Researcher: The target is bacterial dTDP-4-dehydrorhamnose 3,5-epimerase: MKFIETPLKDVYILEPAVFGDQRGFFMETWNREKFREAGFDLDFVQDNHSRSARGILRGLHFQMEHTQGKLVRVTSGEVFDVAVDLRQSSPTLGQWFGVSLSAENQRMLWVPPGFAHGFYVTSEYADFLYKCTDSYHPASEQTLAWDDPTVGIEWPVPAGETPQLSAKDGEGHNWESCPRFD

The starting binder is a nanobody, numbered sequentially rather than by an antibody scheme: EVQLVESGGGLVQPGGSLRLSCAASGFTISDYAMSWVRQAPGKGLEWIGRILTDGKTNYNPSLKSLVTISRDNSKNTLYLQMNSLRAEDTATYYCARGEGGFRYDDNKIKYGMGYWGQGTTVTVSS

Modelled complex:
């Protein structure tokens, strides 16, 4: 397992060791002891799976209470996955990090507590799987606007196309009004 | 119309100093985080640092001792002061509006930003 630092402190790209031959492959995507040895002492309490079509955008989600860290990956298809730093004292407050996650690249992202998270589907469908360090808590869930011009996320939306979002995700906070973590 | 116009580039000797300016029009610079980025010939974009709406600054750790970002709200102008310049600081320098971000592409970190100026070129050579 490679742990690759990003410009957003505590956000990591993870690349599993993949063992394969003509029958297929094997990879270990989570191992408590190996993650602890690498400095990640994590307890996951909920696993989620979604399937979304091309052009679907979900996010950017965060919970102000029951704050979640997320270990995310794609088992079929491809997404552009984004984390936005919401930590008030962070030198990268308001900045985003984006990476393609796909079945082909087998890449994962660790999105720690204190970040807003979302993704945009670039394949025909994507199966998005993630482990959470705290449970879904709808009363504390909030959304940062995916298209906020101040945050300025560069989504890989083809010319002339518009992402499809839920009503809630289409009504996210602008950057000025978005809550921050202490 | 939003415009960002960089100026103050040119030839400077190693060890020298230079101050770049970015004149903004069509918006008030104190309402946005503002950044400086650079691109050396044949290289990707490198984030230099930013100034937030409240005036706090953040810098790329590898450049922190070289640079200072400031603004003059009465002139709607952003500044980049560079000191102790080296040949490796030869680049086109851009100012940018917004928080900005990074993407991982081709096993490299690349800077991404929504709105930019045209750039001003700095050449560090004896």
């Amino acid at each position: 397992m490679k742990f690759i630092e990003t410009p957003l402190k505590d956000v990591y790209i993870l690349e599993p060791a993949v063992f394969g031959d003509q029958r297929g492959f094997f990879m270990e995507t989570w191992n408590r002891e190996k993650f602890r040895e690498a400095g990640f002492d994590l307890d996951f309490v909920q696993d989620n799976h979604s399937r979304s079509a091309r052009g679907i955008l979900r996010g950017l989600h965060f919970q102000m209470e029951h704050t979640q860290g997320k270990l995310v990956r794609v088992t079929s298809g491809e997404v552009f996955d984004v984390a936005v730093d919401l930590r008030q004292s962070s030198p990268t407050l308001g900045q985003w990090f984006g990476v393609s996650l796909s079945a082909e690249n087998q890449r994962m992202l660790w999105v720690p507590p204190g970040f807003a998270h979302g993704f945009y589907v670039t394949s025909e469908y994507a199966d998005f799987l993630y482990k959470c360090t705290d449970s879904y808590h709808p009363a504390s869930e909030q959304t940062l606007a995916w298209d906020d011009p101040t945050v300025g996320i560069e989504w890989p939306v083809p010319a002339g196309e518009t992402p499809q979002l839920s009503a809630k995700d289409g009504e996210g906070h602008n950057w000025e009004s978005c809550p921050r973590f202490d | 119309e939003v415009q960002l116009v960089e100026s103050g580039g040119g030839l400077v000797q190693p060890g020298g100093s230079l101050r770049l300016s970015c004149a903004a029009s069509g918006f008030t610079i104190s309402d946005y985080a503002m950044s400086w980025v650079r691109q050396a010939p044949g290289k990707g974009l490198e984030w230099i640092g930013r100034i937030l709406t409240d005036g706090k600054t953040n810098y790329n750790p590898s450049l922190k001792s070289l640079v200072t970002i400031s603004r003059d709200n009465s002139k709607n102008t952003l500044y980049l002061q560079m000191n102790s310049l080296r040949a490796e600081d030869t680049a086109t320098y851009y100012c940018a509006r917004g928080e900005g971000g990074f993407r991982y592409d081709d096993n490299k970190i690349k800077y991404g930003m929504g709105y930019w100026g045209q750039g001003t070129t700095v050449t560090v050579s004896s």

How does it sit?

Modeller: Nothing here is measured; all structures and effects on binding are predictions. CDR3 runs along a target strand, with binder Gly100, Phe102 and Tyr104 pairing backbone to backbone with target Trp96 and Gly98. Binder Glu99 lies against target Gly94, Thr150, Val151 and Trp175. In CDR2, Arg50 hydrogen-bonds to the backbone of target Leu93.

Researcher: What does Glu99Phe do?

Modeller: It is predicted to strengthen binding and becomes the running best. The ring gives up glutamate's hydrogen bond to target Trp175, but keeps the same neighbours and adds packing on target Gln95. This largely nonpolar patch probably suits an aromatic ring better than a charge.

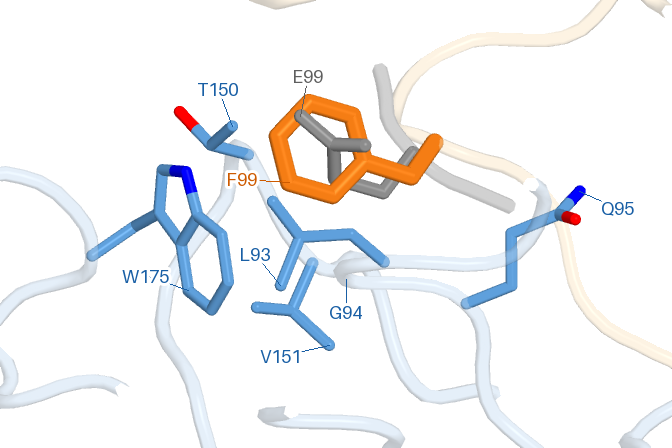
Glu99Phe beside target Gln95, Thr150 and Trp175, with the old side chain gray, the new one orange and target residues blue. The close-ups each come from a single predicted structure, whose polar contacts are dashed; some don't hold up in repeat predictions, and the text doesn't count them.

Researcher: And Ala33Ser + Phe99Leu + Phe102Asn + Tyr104Trp?

Modeller: That candidate scores far below the running best. It has no reliable placement, so there are no new contacts to read. Binder Tyr104 had fitted against target Ile13, Phe97 and Val99, where tryptophan may be too bulky, but any of the mutations could contribute.

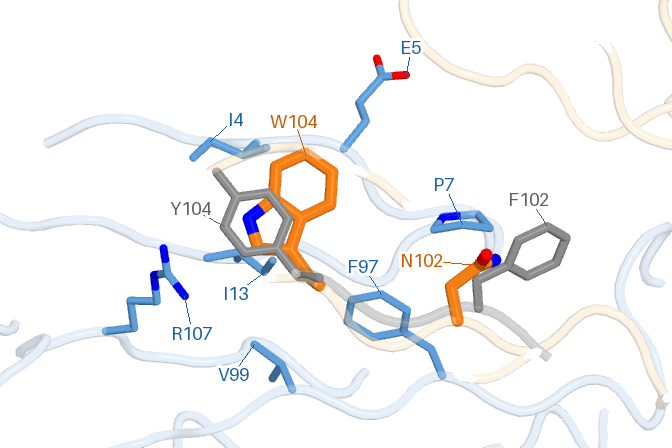
Tyr104Trp and Phe102Asn near target Pro7, Ile13 and Phe97.

Researcher: What about Arg103Tyr?

Modeller: Computed binding is essentially unchanged, so arginine stays. Either side chain rests on target Phe80, and tyrosine's extra contact with target Gly98 brings no evident benefit.

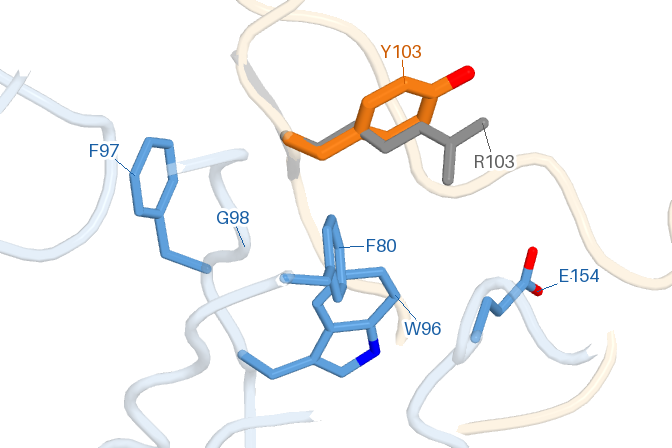
Arg103Tyr with target Phe80 and Gly98.

Researcher: How does Ala33Val + Phe102Tyr + Arg103Tyr + Gly114Ala fare?

Modeller: The modelled interface improves, and all four carry forward. Val33 in CDR1 still meets target Thr150, and binder Tyr102 preserves the backbone pairing and the packing on target Pro7 and Phe97. Position 103 shifts from target Phe80 to Trp96 and Gly98, while position 114 trades a backbone hydrogen bond to target Glu154 for contact with target Gly152. The gain cannot be assigned to one mutation.

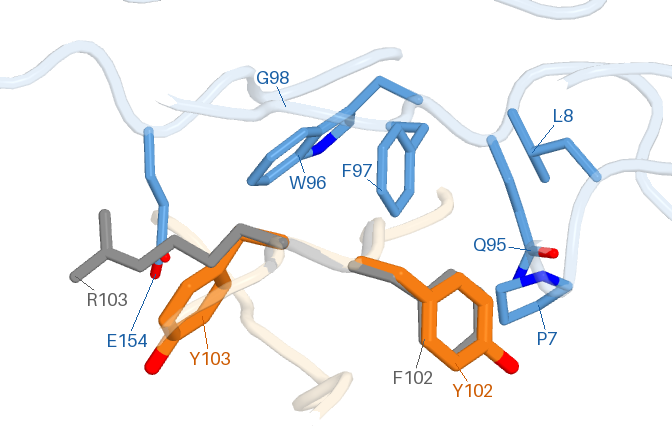
Phe102Tyr and Arg103Tyr among target Pro7, Trp96, Phe97 and Gly98.

Researcher: What happens with Ile29Phe + Phe99Leu + Tyr103Arg + Ala114Gly?

Modeller: Computed binding goes down, and the running best stands. Binder Leu99 lacks the ring's packing on target Gln95, Gly114 loses the contact with target Gly152, and position 29 has no lasting contact either way. Binder Arg103 gains a salt bridge to target Glu154. Leucine may fill its patch less well, though it is not tested alone.

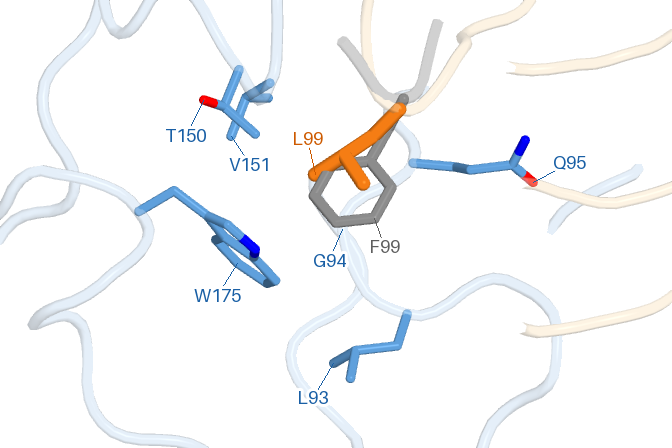
Phe99Leu beside target Gly94, Gln95, Thr150 and Trp175.

Researcher: And Tyr103Arg + Gly112Val?

Modeller: This candidate scores above the running best and replaces it. Binder Val112 lies against target Trp96, which glycine only grazed, and Arg103 returns to target Phe80 with a salt bridge to target Glu154. Since exchanging arginine and tyrosine made little difference earlier, covering the tryptophan is the likelier benefit, but that is an inference.

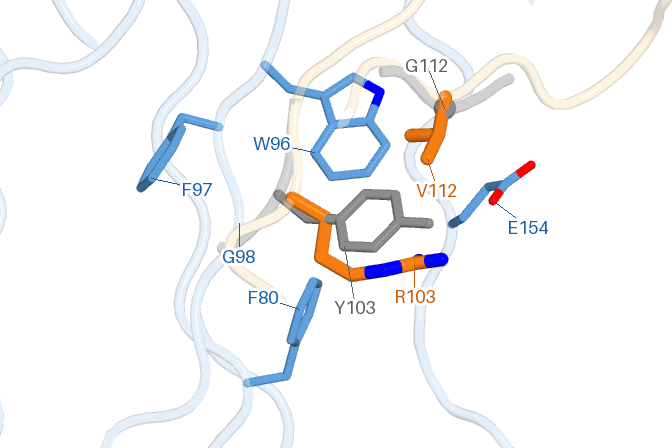
Tyr103Arg and Gly112Val with target Phe80, Trp96 and Glu154.

Researcher: What does Tyr102Asn do?

Modeller: It scores about level with the running best, which keeps tyrosine. Asparagine still touches target Pro7 and Phe97, though not Leu8, and holds the backbone pairing with target Trp96 and Gly98. The backbone seems to matter more here than the ring.

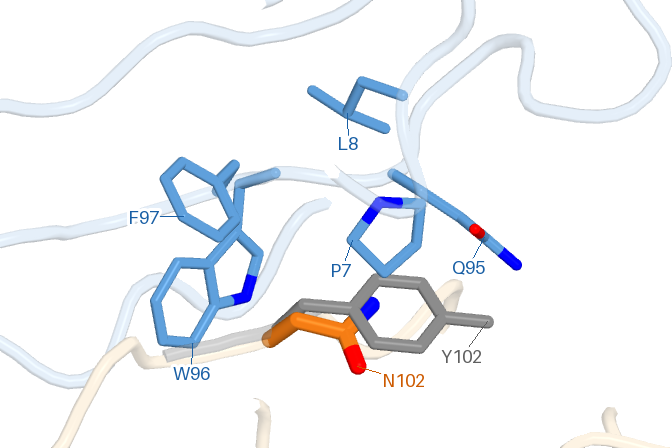
Tyr102Asn near target Pro7, Leu8 and Phe97.

Researcher: How about Val33Leu + Gly100Asn + Val112Ala + Ala114Gly?

Modeller: The modelled interface deteriorates sharply, so none is kept. Binder Asn100 packs against and hydrogen-bonds to target Gln95, but glycine's backbone pairing with target Trp96 is gone. Binder Leu33 only brushes target Thr150, although Ala112 still reaches target Trp96. A side chain at position 100 may disturb the loop's seating, with the other mutations possibly adding to the loss.

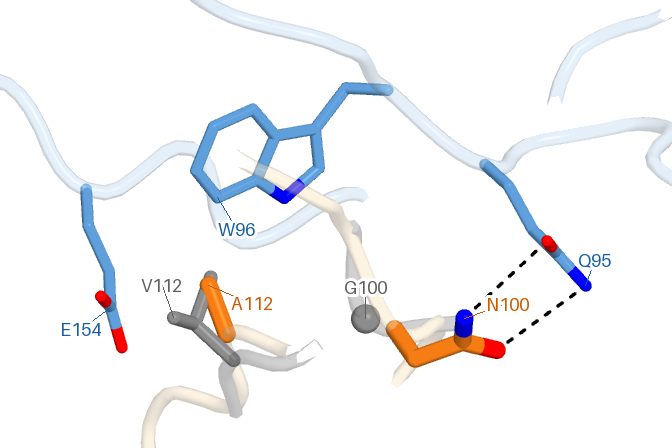
Gly100Asn and Val112Ala beside target Gln95 and Trp96.

Researcher: And Tyr104Phe + Tyr111Lys?

Modeller: The pair is predicted to weaken binding greatly and is dropped. No dependable binding arrangement emerges. Binder Tyr104 had rested on target Ile13, Val99 and Arg107, whereas Tyr111 hardly reached target Gln95. Losing the hydroxyl could matter, as could adding a charge to CDR3; the contacts do not settle it.

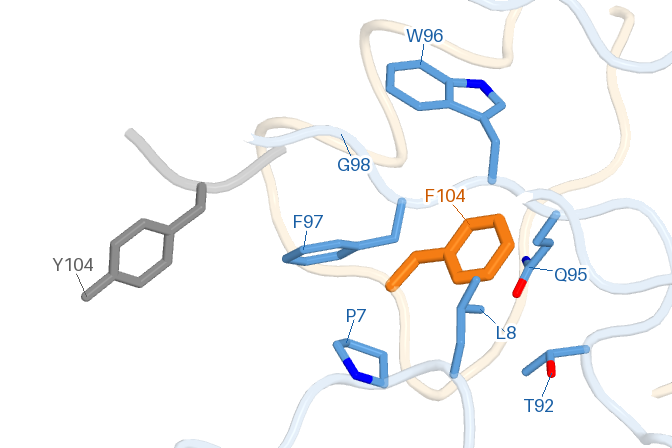
Tyr104Phe laid onto the earlier design's pose, with target Pro7, Phe97 and Gly98.

Researcher: What comes of Tyr32Val + Val33Ile + Thr53Gly + Gly100Arg?

Modeller: Computed binding goes down steeply, leaving the running best in place. Binder Arg100 keeps the pairing with target Trp96 and leans on target Gln95, and Ile33 still meets target Thr150. Binder positions 32 and 53 had only glancing contacts, while Arg50 loses its bond to target Leu93. These modest shifts do not explain so large a fall, though Gly100 is again among the residues replaced.

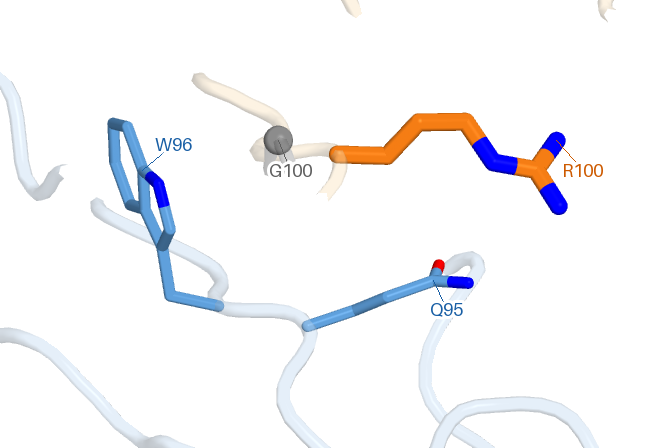
Gly100Arg with target Gln95 and Trp96.

Researcher: What about Asn107Asp + Ile109Thr + Tyr111Leu?

Modeller: Computed binding goes up, making this the running best. Binder Asp107 forms a salt bridge with target Arg107, which asparagine scarcely touched, although it also sits near the like charge of target Glu15. Binder Thr109 retains only target Pro7 from isoleucine's contacts, and Leu111 has no consistent partner. Elsewhere, binder Arg103 loses its salt bridge. The new charge pair plausibly helps, but its effect is not isolated.

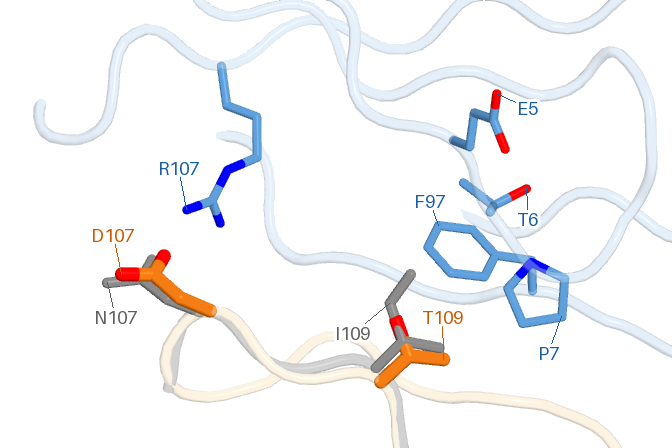
Ile109Thr and Asn107Asp near target Pro7, Phe97 and Arg107.

Researcher: And Arg50Ser + Tyr104Asp?

Modeller: That scores far below the running best and is set aside. The prediction cannot place the binder with confidence. Aspartate would put a short, charged group where tyrosine covered target Ile13, Phe97 and Val99, probably a poor match. Serine also removes the arginine that bonded to the backbone of target Pro91 and Leu93, so the causes are not separated.

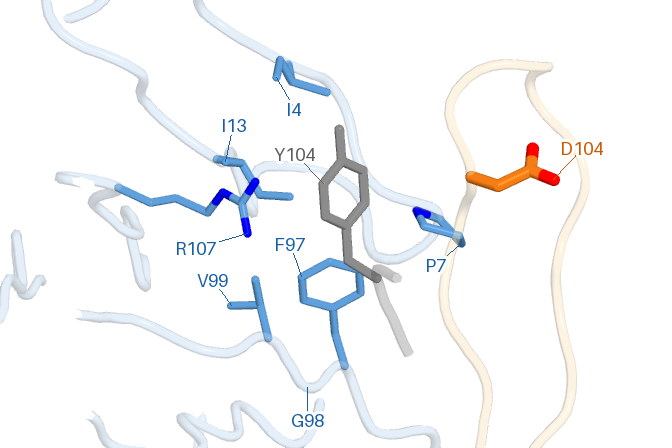
Tyr104Asp laid onto the earlier design's pose, with target Ile13, Phe97, Val99 and Arg107.

Researcher: What does Arg103Ile do?

Modeller: Predicted binding holds about steady, and arginine remains. Isoleucine keeps the contact with target Phe80 and exchanges a hydrogen bond to the backbone of target Glu154 for packing on target Trp96. With arginine, tyrosine and isoleucine all tolerated, charge appears unnecessary here.

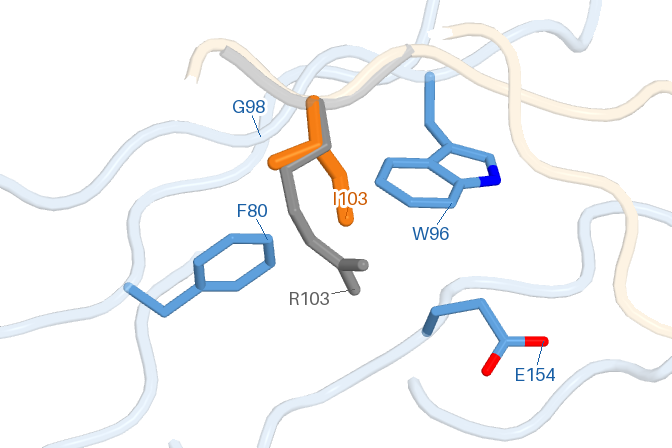
Arg103Ile among target Phe80, Trp96 and Glu154.

Researcher: How does Arg50Asn fare?

Modeller: The modelled interface improves, and the mutation is kept. Arginine's hydrogen bonds to the backbone of target Pro91 and Leu93 disappear, and asparagine makes no persistent contact, but binder Asn58 now settles against target Pro91. Perhaps the long, charged side chain cost more to accommodate than its bonds returned; the contacts alone leave this uncertain.

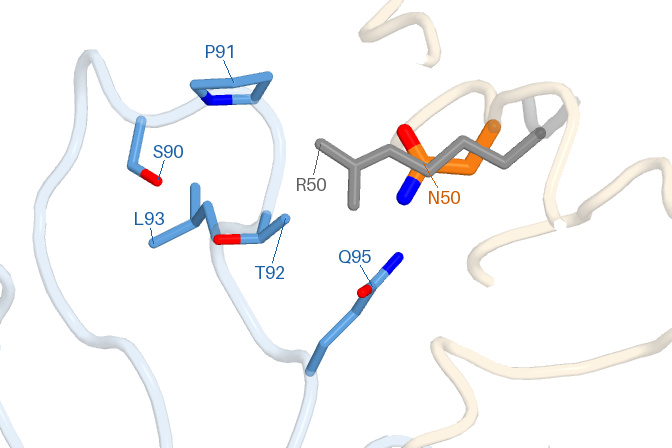
Arg50Asn beside target Pro91 and Leu93.

Researcher: And Gly100Asp + Gly101Val?

Modeller: This candidate is predicted to weaken binding severely and is not kept. The binder docks differently: Asp100 pairs with the backbone of target Phe3 instead of Trp96, and Val101 lies against target Glu5. The glycines may allow a close approach or a backbone shape that these larger residues cannot manage.

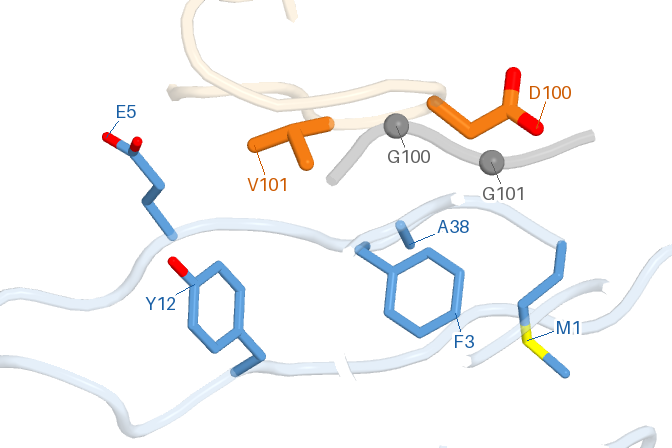
Gly100Asp and Gly101Val near target Phe3 and Glu5, with the old binder laid onto the new pose.

Researcher: Which design is best overall?

Modeller: The one carrying Ala33Val + Arg50Asn + Glu99Phe + Phe102Tyr + Asn107Asp + Ile109Thr + Tyr111Leu + Gly112Val + Gly114Ala. It scores far above the start, with a confidently predicted interface.

Its sequence is: EVQLVESGGGLVQPGGSLRLSCAASGFTISDYVMSWVRQAPGKGLEWIGNILTDGKTNYNPSLKSLVTISRDNSKNTLYLQMNSLRAEDTATYYCARGFGGYRYDDDKTKLVMAYWGQGTTVTVSS

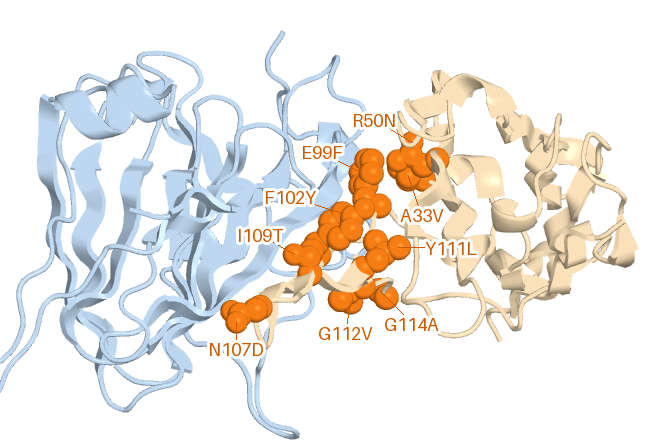
The whole final complex, with the target pale blue, the binder pale orange and side chains that differ from the start as orange spheres.

Researcher: So what does this target want from a binder?

Modeller: The predictions favor a CDR3 whose backbone at positions 100, 102 and 104 pairs with target Trp96 and Gly98. At one end, they favor phenylalanine over glutamate at binder position 99, against target Gln95, Thr150 and Trp175. At the other, they favor binder Tyr104 over target Ile13, Phe97 and Val99. In CDR2, position 50 does better with asparagine than arginine.

With support only from combined mutations, they also favor valines at binder positions 33 and 112, against target Thr150 and Trp96 respectively, and aspartate at 107 facing target Arg107. The side chains at binder positions 102 and 103 are more forgiving. The changes to avoid are replacements of binder Gly100 or Tyr104: neither was mutated alone, but every candidate that altered either is predicted to bind far more weakly.